The target was an HTH LytTR-type domain-containing protein from Eubacteriales.

Target sequence: MRVEVHIDPDCREPRVTITAPVLTDEIRDLAARLEGGGGLTGWRGETAVPLREEAILRCFAQDKGVKAQTAEGVYDLRERLYELEARLDRHTFVRISHSEIVNLRKVTALDLSLTGTIKMTLAEGVVCYVSRRYVKKIKEALEL

Starting nanobody, numbered sequentially along the chain: EVQLVESGGGLVQAGGSLRLSCVASGITISRILLAWYRQPPGNERDWVATILREIESSADSVKGRFTVSRDNAKNTLYLQMNSLEPEDTATYYCWDFINDIWGQGTLVTVSS

All structures and outcomes described here were predicted by computer, and none was measured in the laboratory.

The first design changed L to N at position 52 in CDR2, where the leucine rested against target L110 and L142. Relative to the starting nanobody, which served as the initial baseline, predicted binding was greatly reduced. The variant could not be placed reliably on the target, probably because a polar amide was a poor partner for two leucines. The mutation was discarded.

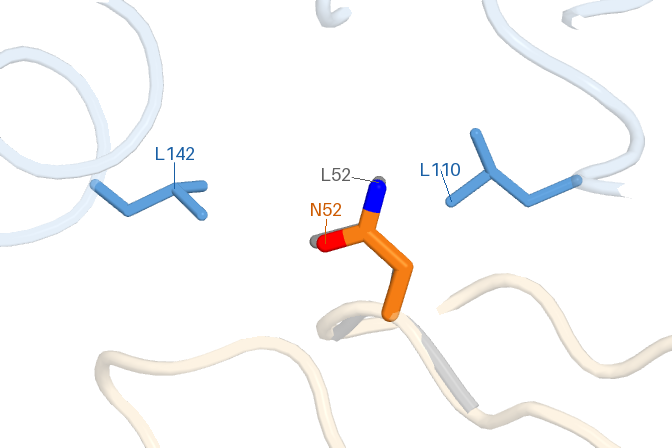
L to N at position 52, overlaid on the baseline pose beside target L110 and L142, with the old side chain in gray, the new one in orange and target residues in blue. Each close-up shows one of several predicted models, with close polar atoms joined by dashes; the text goes by what most predictions agree on, which may be fewer bonds.

In CDR3, I was changed to K at position 98, which lay against target K139. This mutation was predicted to be beneficial. The lysine reached target E143 and formed a salt bridge with it, while its backbone hydrogen-bonded to K139. Binder I55 also gained contact with target A109. Pairing a positive side chain with the glutamate was the likely source of the gain, and this design became the baseline.

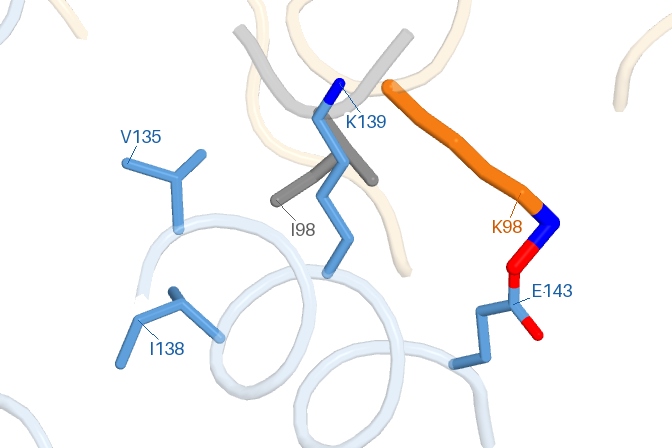
I to K at position 98, with target V135, I138, K139 and E143.

The next mutation was I to V at position 55, a CDR2 residue that covered target V107, T108 and A109. The design was predicted to bind worse and was dropped. Valine retained only the contact with T108, suggesting that a side chain one carbon smaller could not span this stretch of the target.

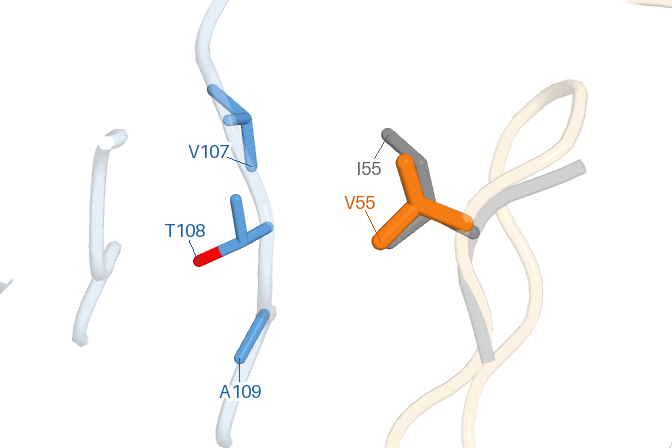
I to V at position 55, with target V107, T108 and A109.

The same isoleucine, in contact with target V107, T108 and A109, was then changed from I to L at position 55. This was expected to reduce affinity. Leucine kept V107 and T108 but exchanged A109 for L110. Because the two isomers have the same size, the result suggested that shape mattered as well as reach, and isoleucine was retained.

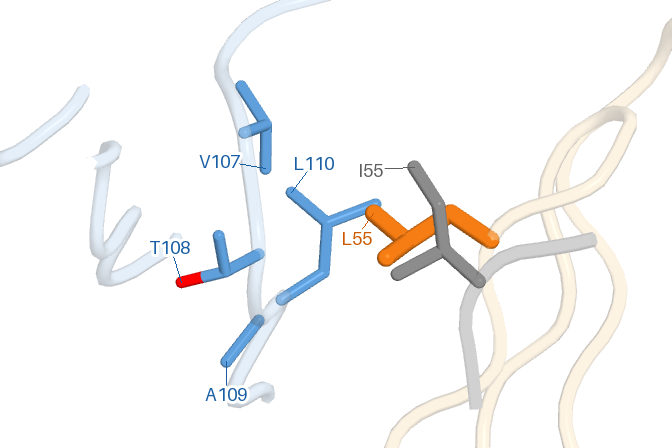
I to L at position 55, with target V107, T108, A109 and L110.

The neighboring CDR2 residue, which only grazed target T108, was changed from E to T at position 56. Predicted binding was essentially unchanged. Threonine made the same marginal contact, so the negative charge appeared to contribute little. The baseline stayed as it was.

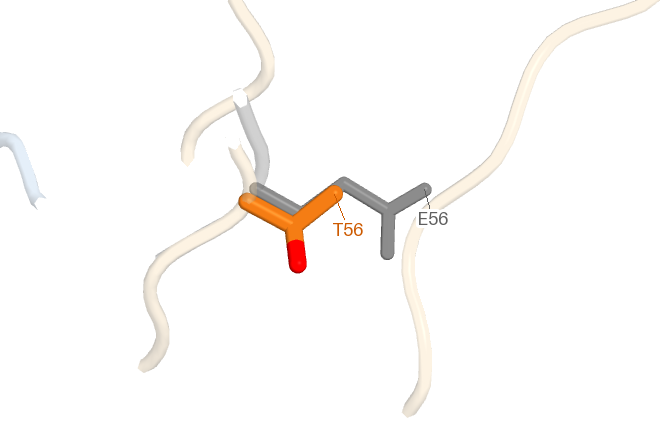
E to T at position 56, with no target residue near enough to be shown.

In CDR1, A was changed to N at position 35, where the alanine made light contact with target L112. The mutation was predicted to be severely harmful and was not kept. No dependable binding mode emerged. A larger, polar group may have crowded the space beside L112 or disturbed the nanobody's own packing.

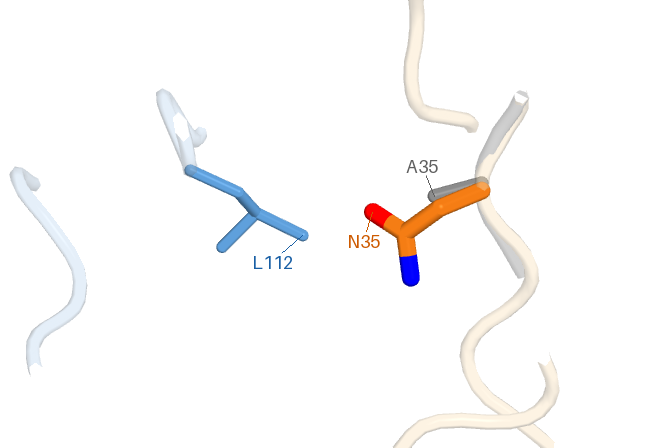
A to N at position 35, overlaid on the baseline pose beside target L112.

Another design changed R to L at position 53, a CDR2 residue that brushed target A141, L142 and L144. Predicted binding was reduced. The leucine made no persistent contact with the target, although binder L33 settled against target L142. The long arginine probably reached the C-terminal end of the target in a way that leucine could not, and it remained in the baseline.

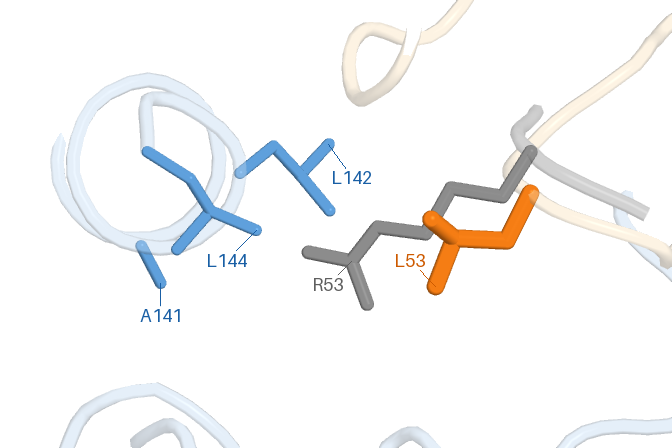
R to L at position 53, with target A141, L142 and L144.

CDR1 was next changed from L to Y at position 33, which sat loosely against target L110, L112 and L142. This was predicted to be strongly deleterious, and the mutation was rejected. The position of the variant on the target was uncertain. The light contacts of the leucine evidently did not imply spare room, and the tyrosine ring may have been too bulky.

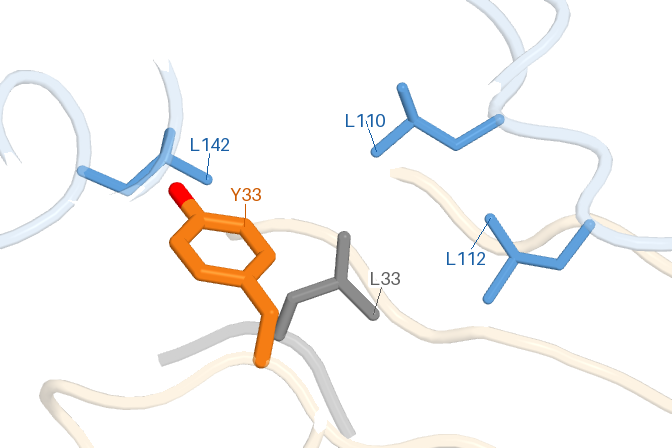
L to Y at position 33, overlaid on the baseline pose beside target L110, L112 and L142.

Also in CDR1, R was changed to M at position 31, where the arginine hydrogen-bonded to the backbone of target L144. The mutation was predicted to be neutral and was not carried forward. Methionine lost that bond and only skimmed target L142 and L144, while binder F97 gained contact with target I138. Either the hydrogen bond was worth little or the added packing offset its loss.

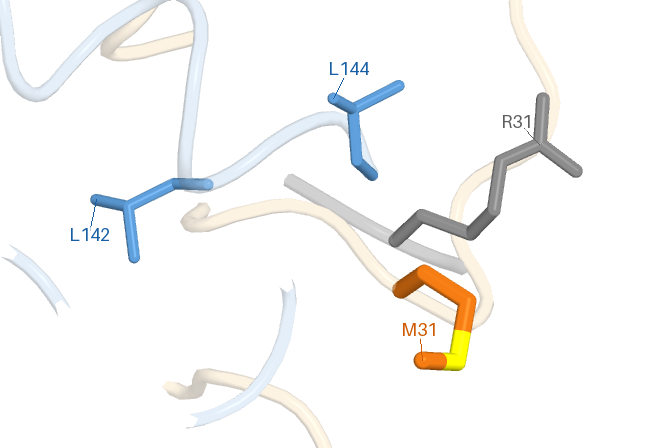
R to M at position 31, with target L142 and L144.

The following design changed T to Y at position 50 in CDR2. In the baseline, this threonine made only slight contact with target L110 and L112. The variant was predicted to bind far worse, and its complex could not be modelled with confidence. A large ring probably did not fit between the nanobody and the target strand carrying L110, so the mutation was set aside.

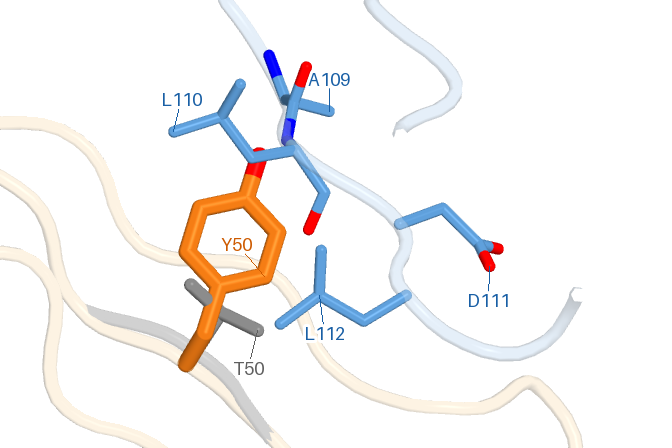
T to Y at position 50, overlaid on the baseline pose beside target A109, L110, D111 and L112.

That threonine, lightly touching target L110 and L112, was also changed from T to E at position 50. This was expected to reduce affinity sharply. Again no reliable complex was obtained. Glutamate would have put a negative charge beside two leucines and near target D111, but the similar result with tyrosine suggested that size could be a shared cause. Threonine was retained.

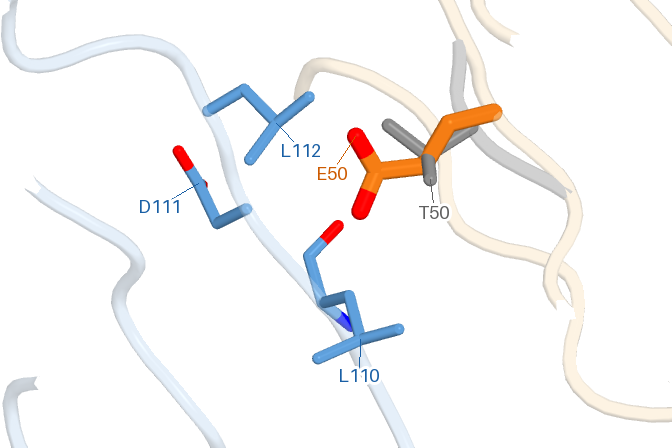
T to E at position 50, overlaid on the baseline pose beside target L110, D111 and L112.

A further design changed R to F at position 31, replacing the arginine that bonded to the backbone of target L144. It was predicted to be harmless but offered no advantage, and was not adopted. The ring made only glancing contact with target L142 and L144. Elsewhere, binder L33 pressed against target L110 and L142, and binder F97 against target I138. Together with the methionine result, this suggested a tolerant position at the edge of the interface.

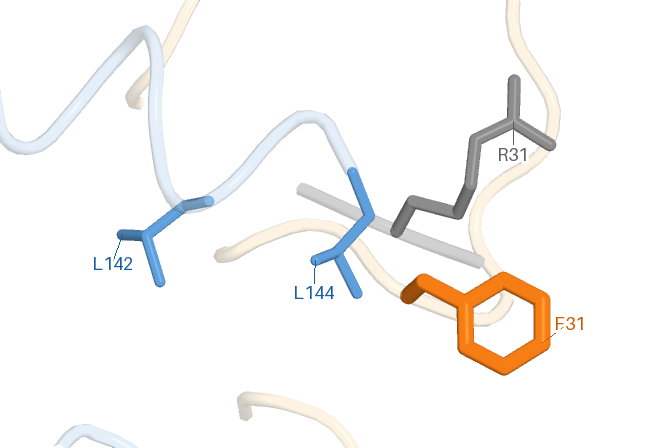
R to F at position 31, with target L142 and L144.

The glutamate that grazed target T108 was next changed from E to S at position 56. Predicted binding stayed about the same, and so did the baseline. Serine, like threonine, remained at the fringe of T108, consistent with a side chain that took little part in the interface.

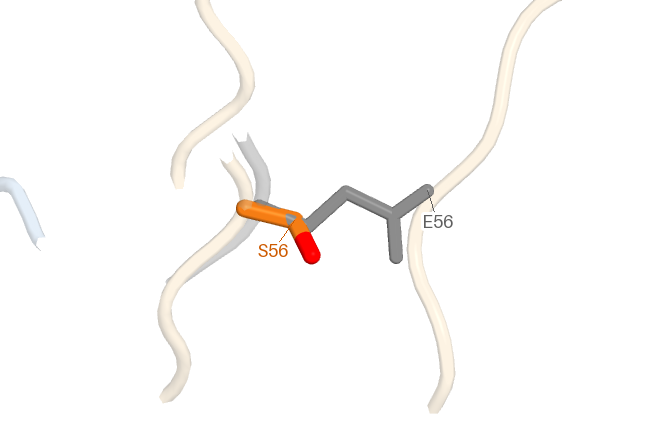
E to S at position 56, with no target residue near enough to be shown.

In CDR3, F was changed to L at position 97. The phenylalanine lay against target I118, V135 and K139, and its backbone hydrogen-bonded to K139. The mutation was predicted to be highly deleterious and was discarded. The variant had no well-defined placement on the target. Since leucine is also hydrophobic, the size and flat shape of the ring were probably needed to fill the space between the target's helix and the strand bearing I118.

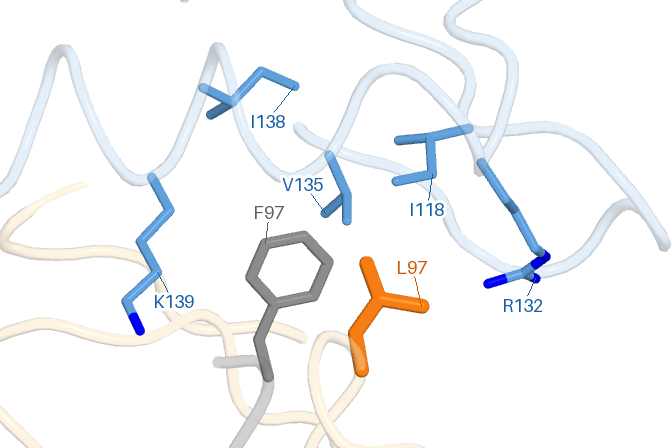
F to L at position 97, with target I118, R132, V135, I138 and K139.

The CDR1 leucine near target L110, L112 and L142 was then changed from L to F at position 33. Predicted binding was much reduced, and the leucine was kept. As with tyrosine, no trustworthy complex resulted. Phenylalanine lacks the hydroxyl group, so the bulk of the ring was a likelier explanation than polarity for both outcomes.

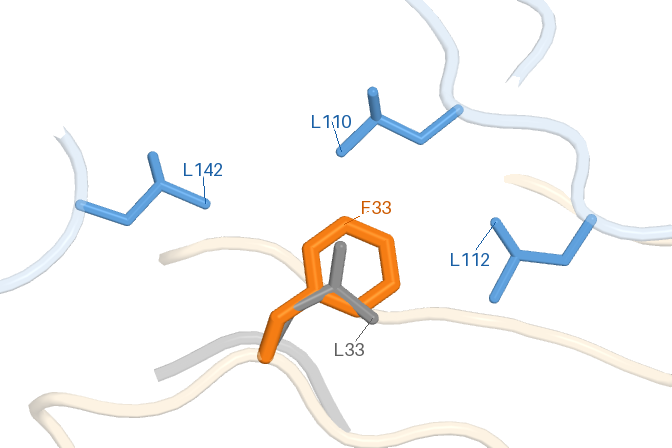
L to F at position 33, overlaid on the baseline pose beside target L110, L112 and L142.

In CDR2, L was changed to W at position 52, where the leucine contacted target L110 and L142. This mutation was expected to enhance affinity greatly. Tryptophan preserved both contacts, extended to target L104 and V107, and hydrogen-bonded to the backbone of L142. Binder R53 also gained a hydrogen bond to the backbone of target L144. The indole apparently filled a hydrophobic hollow that leucine had only partly occupied, while its NH offered a hydrogen-bond donor. The asparagine result suggested that a donor without this nonpolar bulk was insufficient. This design became the baseline.

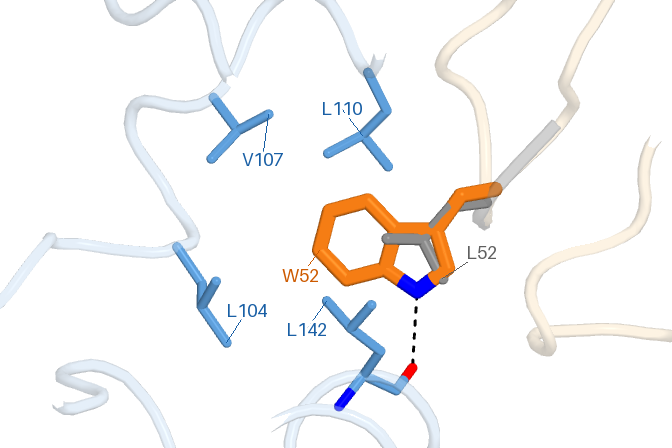
L to W at position 52, with target L104, V107, L110 and L142.

In CDR1, I was changed to V at position 29, a residue with no lasting contact with the target. The mutation was predicted to be neutral and was not retained. Valine likewise stayed clear of the target. The backbone hydrogen bond from binder K98 to target K139 was lost without evident cost, an indirect change that the contacts did not explain.

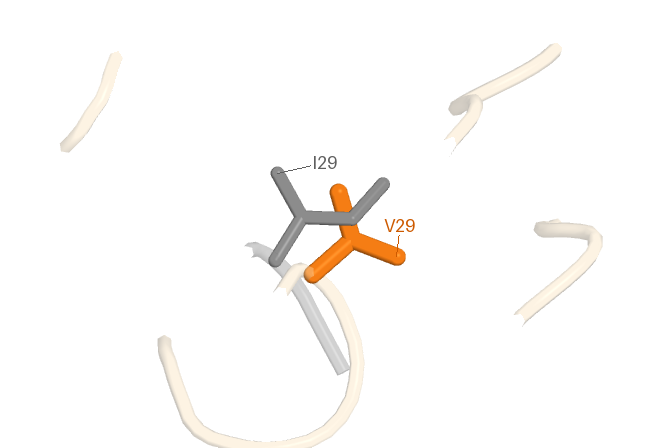
I to V at position 29, with no target residue near enough to be shown.

The best design overall carried two mutations, I to K at position 98 and L to W at position 52. It was predicted to bind far better than the starting nanobody, and its interface was modelled with confidence.

Final sequence: EVQLVESGGGLVQAGGSLRLSCVASGITISRILLAWYRQPPGNERDWVATIWREIESSADSVKGRFTVSRDNAKNTLYLQMNSLEPEDTATYYCWDFKNDIWGQGTLVTVSS

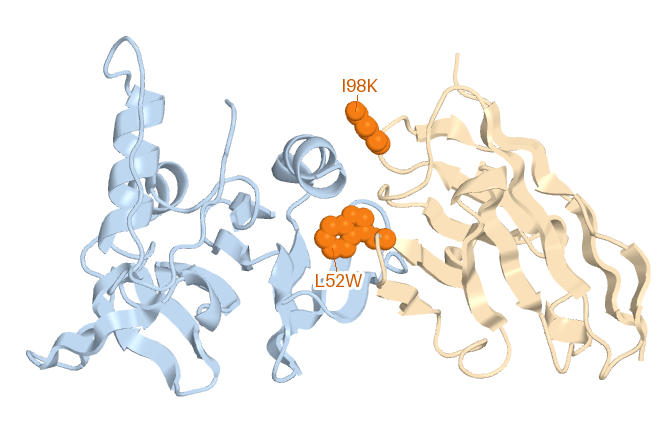
The whole final complex, with the target in pale blue, the nanobody in pale orange and the side chains that differ from the start as orange spheres.

Taken together, the predictions favored a binder that filled two largely hydrophobic sites with aromatic side chains. Tryptophan at binder position 52 suited the site formed by target L104, V107, L110 and L142, and phenylalanine at position 97 suited the one formed by target I118, V135, I138, K139 and L142. Around these, the predictions favored lysine at position 98 to pair with target E143, arginine at position 53 to reach the target's C terminus, and isoleucine at position 55 beside target V107. Binder W47 covered target D111, L112 and S113, binder W95 met target L112, binder I32 met target E143, and binder S57 bonded to the backbone of target L110, but none of these binder residues was varied.

The predictions disfavored a small polar residue at binder position 52, leucine in place of the ring at position 97, and either valine or leucine at position 55. They also disfavored enlarging the residues that lightly faced target L110 or L112: aromatic rings at position 33, asparagine at position 35, and tyrosine or glutamate at position 50. Positions 29, 31 and 56 tolerated the mutations tried without gaining from them. Added bulk was thus favored where the target appeared to offer an unfilled hydrophobic hollow, and light contact alone was a poor guide to where such room existed.